Researcher: A histidine sits on a strand of the target, between an acidic loop and a helix with exposed hydrophobic side chains. The protein is a HicB family antitoxin from a type II toxin-antitoxin system of a Chloroflexota bacterium, possibly just one domain of it.

The target sequence is MNPQHYSMLIQWDDEDNIYIVSIPELKLKTHGKTYDEAVKNALEVIELWLEVATSDGRPIPPPQKYVA

The starting nanobody is QVQLVESGGGLVQAGGSLRLACIASGRTLLLAPIAWFRQAPGKEREFVAAIDRDGGDTYYGESVKGRFTISRDNAKNTVYLQMNRLKPEDTAVYFCAAALLFSEFPYRKRFWDFWGQGTQVTVSS

Predicted structure:
């Protein structure tokens, strides 16, 4: 599974002045102080999740595809 | 299956000690960052301590600094909270929590993804 194929919703958070990244297919969230850091952290959590899910033999939700 | 289980709670007299354990089941939380939070009746969950995955860096809430020690035994995939010189105000349900990545804001409960059911600690006068 390619981590970069999963969806990301990036939103600004006024409470902590950070970007929150949600990955809806995997029900994961992370954050970063910059857009770049938030995306980097999101790719890291996706990769970790996929590694463990594979090791545990758990079903991996497929990435959502863009539909025009 | 991802699960966190706390143990070691109980009744203790003021000045006493307890050691809590947080045991993670499943490989998702293997060596994950772990925090302890506590919740007294009628209050919000309060940050107690956290331990990072890399290097084992530790963080403490101001009210417990110097009295509590967080540590990990990676062979058992277990994180411990050693609580010394306990006070009645330490009475609470203690929860362990895990995240896939350590937050710069470990005191914020919203940045912890997985939670145990809690264990009661009661400190009598």
């Amino acid at each position: 599974m390619n981590p970069q194929h999963y969806s990301m919703l990036i939103q600004w958070d006024d409470e902590d002045n950070i970007y929150i990244v949600s990955i809806p297919e995997l029900k994961l969230k992370t954050h970063g102080k910059t857009y770049d850091e938030a995306v980097k952290n999101a790719l890291e959590v996706i990769e970790l999740w996929l590694e463990v899910a594979t090791s545990d033999g758990r079903p991996i939700p497929p990435p959502q595809k863009y539909v025009a | 299956q991802v699960q966190l289980v706390e143990s070691g709670g109980g009744l203790v007299q003021a000045g006493g000690s307890l050691r809590l354990a947080c045991i993670a089941s499943g490989r998702t939380l293997l060596l994950a960052p772990i925090a302890w939070f506590r919740q007294a009746p009628g209050k919000e969950r309060e940050f107690v301590a956290a331990i990072d995955r890399d290097g084992g860096d530790t963080y403490y809430g101001e009210s417990v600094k110097g009295r509590f020690t967080i540590s990990r035994d990676n062979a058992k995939n277990t994180v411990y909270l050693q609580m010394n010189r306990l006070k009645p105000e330490d009475t609470a349900v203690y929860f362990c929590a895990a995240a896939l990545l350590f937050s710069e804001f470990p005191y914020r409960k919203r940045f912890w993804d997985f939670w145990g059911q809690g264990t009661q600690v009661t400190v009598s006068s």

How does it sit?

Modeller: All structures and binding effects here are computed, not measured in a laboratory. Numbering runs sequentially along each chain, without an antibody scheme. The binder's CDR3 makes most of the contacts, spanning that histidine, H31, the acidic D13, E15 and D16, and the helix around V45. CDR1 reaches the helix at V52 and S55.

Researcher: What does F111->K in the binder's CDR3 do?

Modeller: It is predicted to diminish binding. F111 lies against the target's I18, I20 and H31, whereas the lysine mutant has no reliable pose. A charged tip probably suits that greasy strand surface badly.

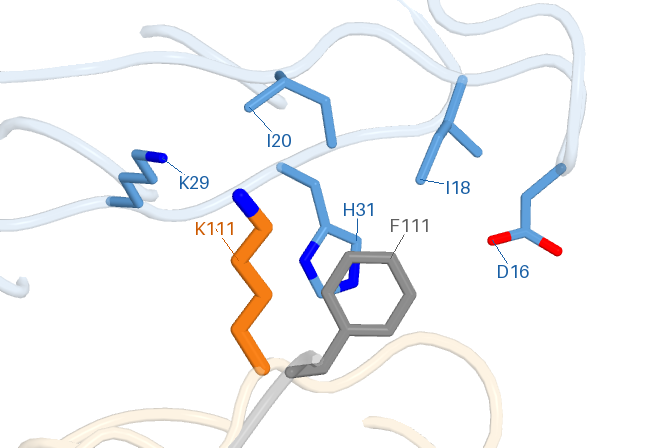
F111->K laid onto the earlier pose near target I18, I20 and H31, with the old side chain gray, the new one orange and target residues blue. Only one of the repeated predictions is pictured each time, with dashes for its possible hydrogen bonds; the text follows the consensus of the predictions, so the two can differ.

Researcher: And L101->D/S103->D, in the same loop?

Modeller: This mutant scores below the start. L101 rests on the target's N41 and V45, and S103 hydrogen-bonds to H31. With the aspartates, placement becomes uncertain. Negative charge near the target's E44 may be unwelcome, but the mutations cannot be judged separately.

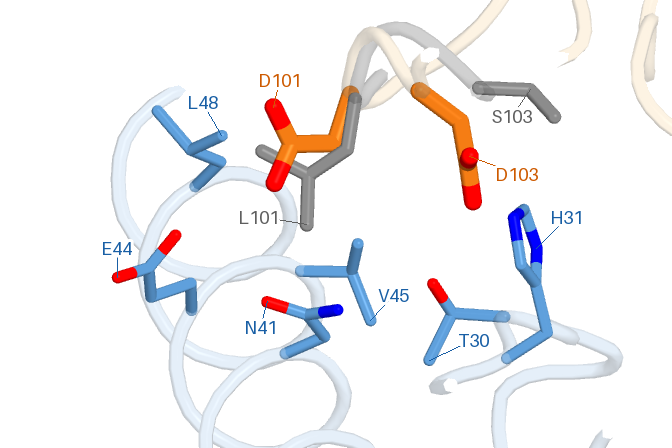
L101->D/S103->D laid onto the earlier pose, with target H31, N41, E44 and V45.

Researcher: What about S103->Y/F105->G?

Modeller: It is a poorer predicted binder. The small serine that bonds to the target's H31 becomes bulky, and the ring covering I18 disappears. Either could explain why no dependable arrangement emerges.

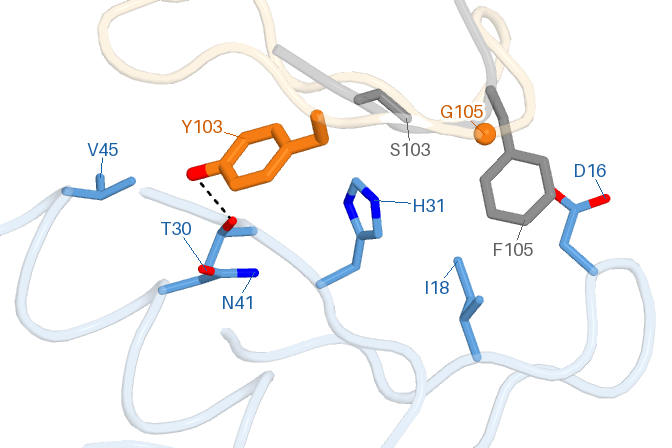
S103->Y/F105->G with target D16, I18 and H31.

Researcher: How does E104->Y, between those positions, fare?

Modeller: It scores below the start, which remains the working design. E104 forms a salt bridge with the target's K33, though it also lies near the like-charged E37. The tyrosine mutant is not convincingly docked, suggesting that the attraction outweighs the repulsion.

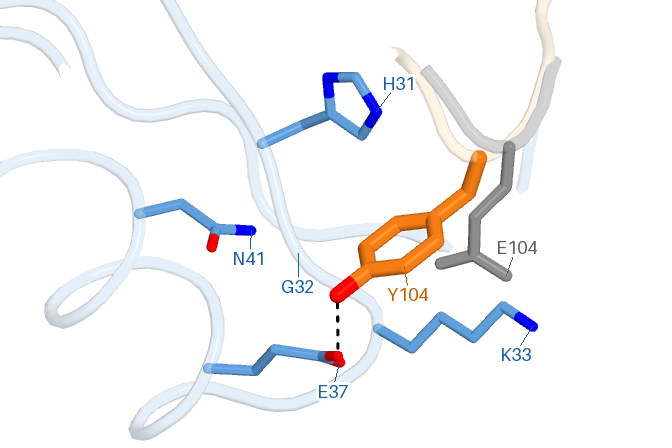
E104->Y with target H31, K33 and E37.

Researcher: Further along CDR3, what about D113->H?

Modeller: It is predicted to boost binding greatly and becomes the working design. The aspartate has no lasting contact, but histidine nestles against the target's L28 and V45 and hydrogen-bonds to the backbone of K29. A largely neutral ring with polar nitrogens plausibly suits a spot where hydrophobic side chains meet exposed backbone. Nearby, the binder's R110 settles against I20 and K29 and gives up its salt bridge to E15.

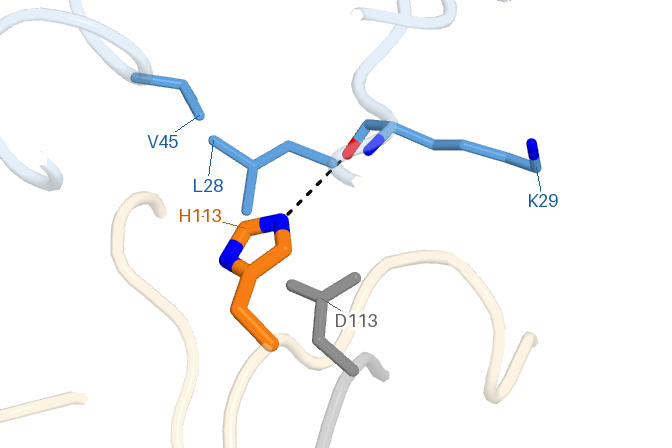
D113->H with target L28, K29 and V45.

Researcher: On that background, what does F111->A do?

Modeller: The mutant falls far below the working design. F111 now spans the target's I18, I20, K29, T30 and H31. A methyl group presumably cannot cover so much surface, and the complex has no trustworthy pose.

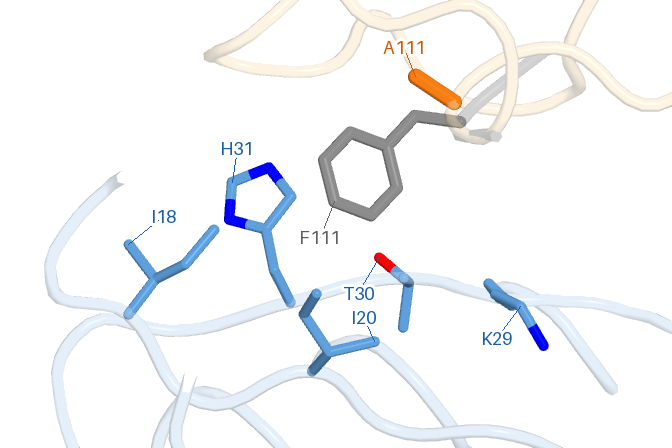
F111->A laid onto the earlier pose, with target I18, I20, T30 and H31.

Researcher: And L101->G/F111->W?

Modeller: That is a much poorer predicted binder, with its position unresolved. Glycine removes the leucine lying along the target's N41, E44, V45 and L48, while tryptophan puts a larger ring on the strands. Lost packing or crowding could be responsible, so this is no verdict on tryptophan alone.

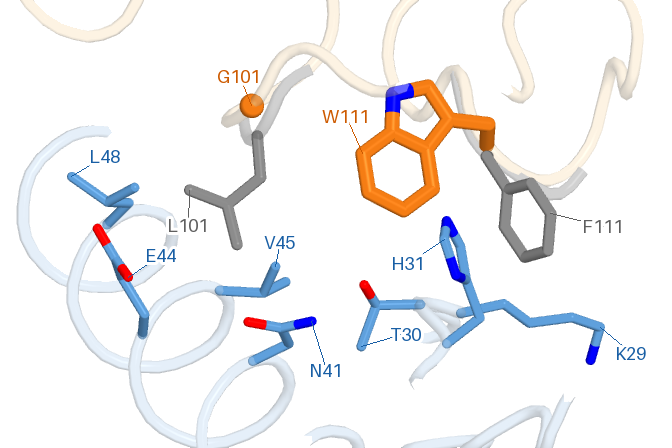
L101->G/F111->W laid onto the earlier pose, with target H31, N41, V45 and L48.

Researcher: What happens with L101->F/F114->Y, both in CDR3?

Modeller: Predicted binding diminishes sharply. L101 fits along the target helix and F114 leans on V52 and R58, but the mutant cannot be placed with confidence. A rigid ring at 101 or a hydroxyl at 114 may fit badly, and the pair doesn't reveal which.

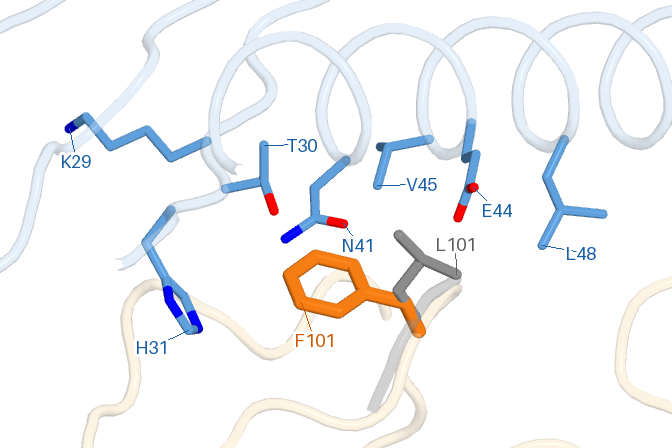
L101->F with target N41, E44, V45 and L48.

Researcher: Over in CDR1, what about R27->A?

Modeller: It scores about level with the working design and is not carried forward. R27, initially hydrogen-bonded to the target's S55, only grazes it by now, and alanine has no persistent contact. CDR3 contacts around D13 and D16 reshuffle, but this arginine looks dispensable.

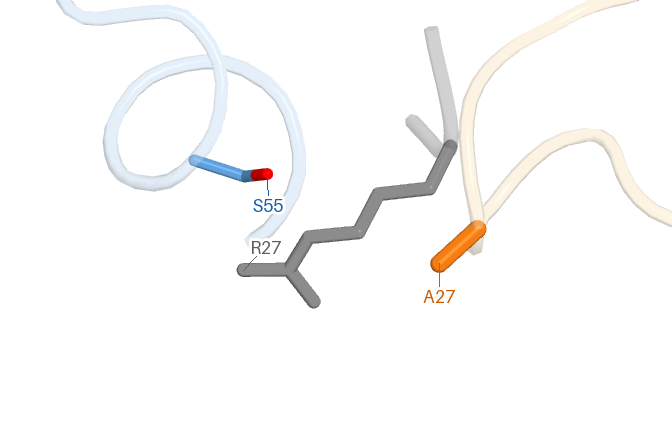
R27->A with target S55.

Researcher: How does F105->D in CDR3 come out?

Modeller: It scores far below the working design. F105 covers the target's D16, I18 and H31, and the aspartate mutant finds no reliable seat. The likely costs are losing the ring and putting negative charge beside D16.

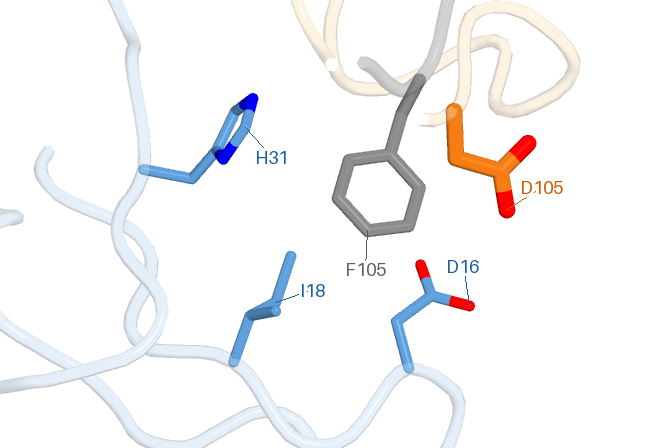
F105->D with target D16, I18 and H31.

Researcher: And F102->K, in the same loop?

Modeller: It is a better predicted binder and becomes the working design. Neither side chain touches the target steadily, although the binder's F114 gains packing on W49. Added positive charge might suit this acidic target, but the contacts don't really explain the gain.

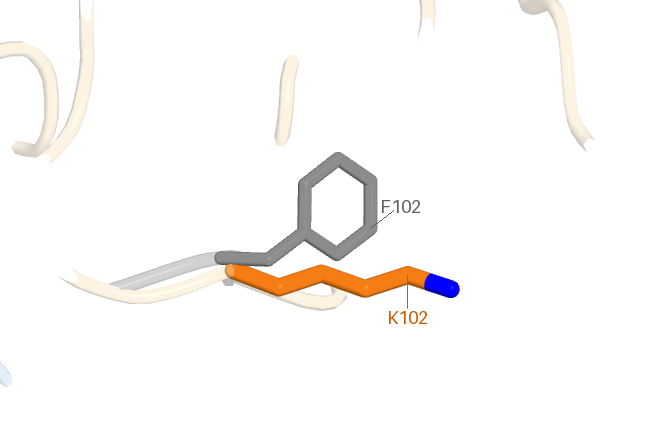
F102->K, with no target residue close enough to be drawn.

Researcher: What does R108->Y in CDR3 do?

Modeller: It is predicted to diminish binding greatly. R108 forms salt bridges with E15 and D16 in the target's loop. Tyrosine cannot supply that charge, which may be why the docking becomes uncertain.

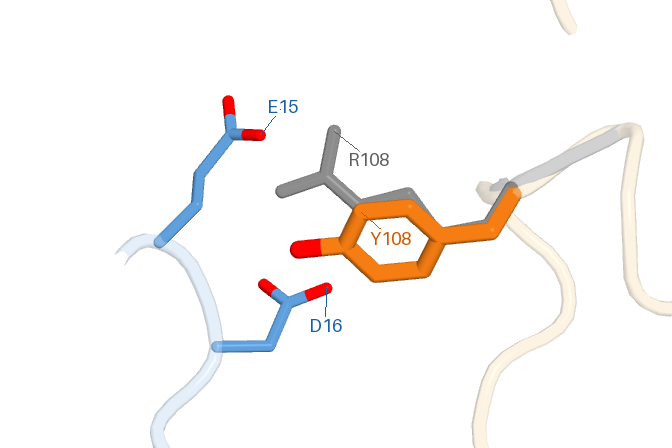
R108->Y laid onto the earlier pose, with target E15 and D16.

Researcher: And a smaller, polar residue there, R108->N?

Modeller: That also lands far below the working design. Asparagine merely brushes the target's D16, the binder's R110 loses contact with D16 and I20, and F114 leaves W49. Together, these mutants suggest that 108 needs positive charge, perhaps with arginine's reach.

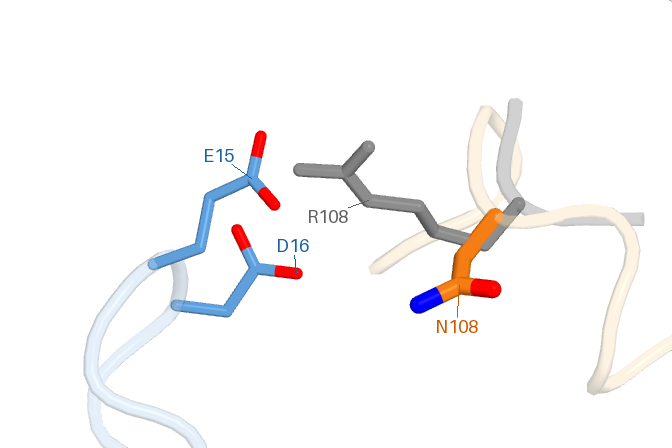
R108->N with target E15 and D16.

Researcher: What about F105->Y?

Modeller: Predicted binding is essentially unchanged, so the working design keeps phenylalanine. Tyrosine covers the same target residues, D16, I18 and H31. The ring seems to do the work, with the hydroxyl simply tolerated.

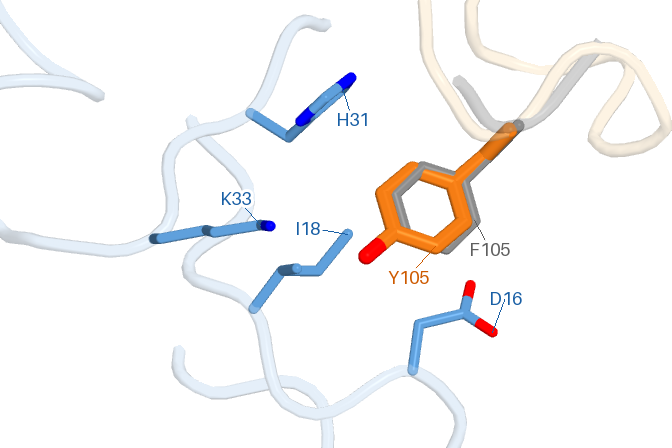
F105->Y with target D16, I18, H31 and K33.

Researcher: How does A32->K/R110->E, spanning CDR1 and CDR3, fare?

Modeller: It scores above the working design and replaces it. A32 has no stable contact, and K32 only skims the target's L48. R110 bridges to D13 and D16 and lies on I20 and K29, while E110 keeps just the packing on K29, whose positive charge may suit it. Meanwhile the binder's R108 picks up D13, and Y107 hydrogen-bonds to D16. That rearrangement may compensate, but neither mutation can be credited alone.

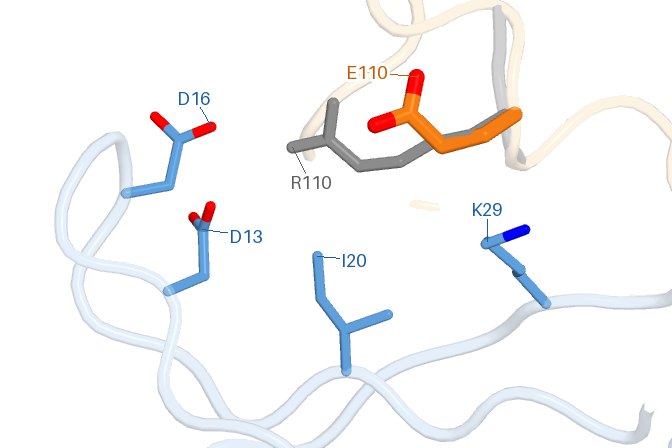
R110->E with target D13, D16, I20 and K29.

Researcher: And L101->R/F105->Y?

Modeller: It roughly ties with the working design and is not adopted. Arginine retains leucine's packing on the target's N41 and V45, loses L48, and adds a hydrogen bond to N41 and a salt bridge to E44. Y105 preserves the ring's contacts. Since F105->Y alone makes little difference on the previous background, arginine's polar gains probably just offset its lost packing.

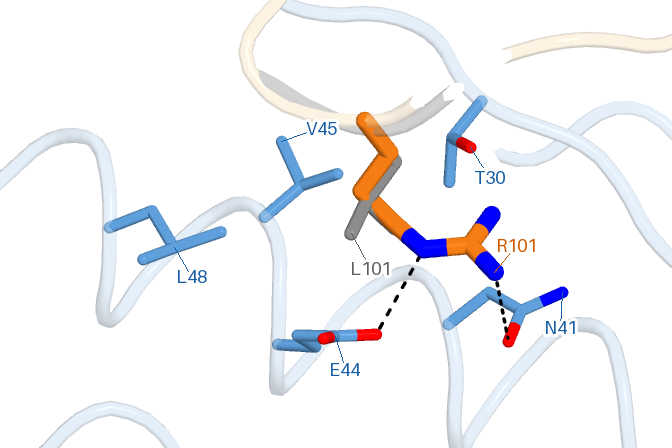
L101->R with target N41, E44, V45 and L48.

Researcher: What about L100->V/F105->A in CDR3?

Modeller: This is a far poorer predicted binder. L100 sits on the target's L48 and W49, whereas valine lies on E44, V45 and L48, and the binder's L101 loses those same contacts. A105 hardly reaches D16 and leaves I18 and H31. The binder's Q1 and T28 find new contacts, apparently without compensating. Losing the ring could matter, as F105->D suggests, but valine may share the blame.

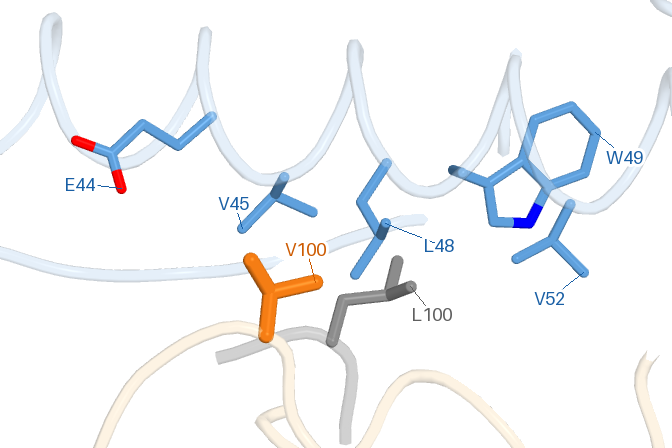
L100->V with target V45, L48 and W49.

Researcher: What does F111->M do?

Modeller: It is predicted to diminish binding substantially. Of the target patch under phenylalanine, from I18 and I20 across to H31, methionine holds only H31, and the binder's H113 slips off V45. Hydrophobicity alone seems insufficient without the broad, flat ring.

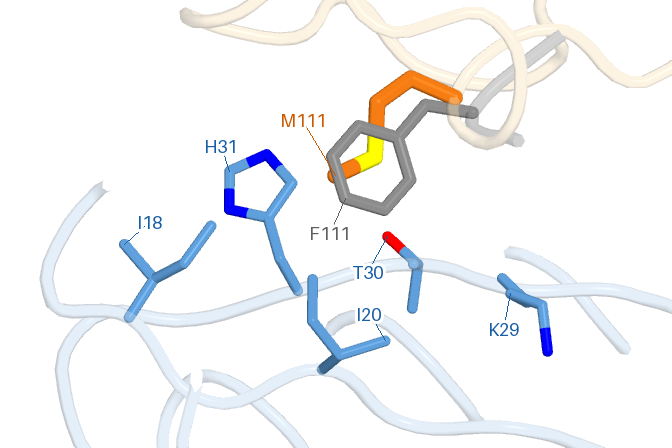
F111->M with target I18, I20, K29, T30 and H31.

Researcher: Which design is best overall?

Modeller: The one carrying A32->K/F102->K/R110->E/D113->H. It scores far above the start and has a confidently modelled interface.

Its sequence is QVQLVESGGGLVQAGGSLRLACIASGRTLLLKPIAWFRQAPGKEREFVAAIDRDGGDTYYGESVKGRFTISRDNAKNTVYLQMNRLKPEDTAVYFCAAALLKSEFPYRKEFWHFWGQGTQVTVSS

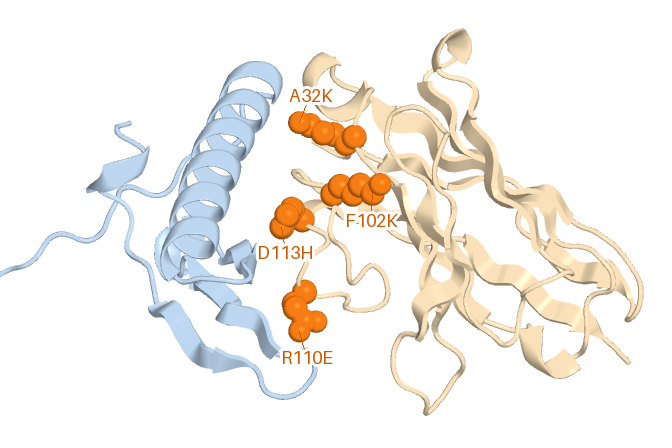
The whole final complex, with the target pale blue, the binder pale orange and the changed side chains as orange spheres.

Researcher: So what does this target want from a binder?

Modeller: On the target's strands, the predictions favor flat rings: phenylalanine at binder position 111 over I18, I20 and H31, and phenylalanine or tyrosine at 105. Histidine at 113 gives the largest predicted gain, pairing hydrophobic contact with a bond to K29's backbone. Arginine at 108 is favored for the acidic D13, E15 and D16, and glutamate at 104 for K33.

Along the target helix, the best design uses the binder's L100, L101 and F114, with S103 bonding to H31 nearby. The evidence for these comes from paired mutations, and arginine appears acceptable at 101. Lysine is favored at 102 for unclear reasons, while K32 and E110 are supported only together.

The predictions argue against shrinking or charging the rings at 105 and 111, making 111 a flexible chain, or removing the charge at 104 or 108.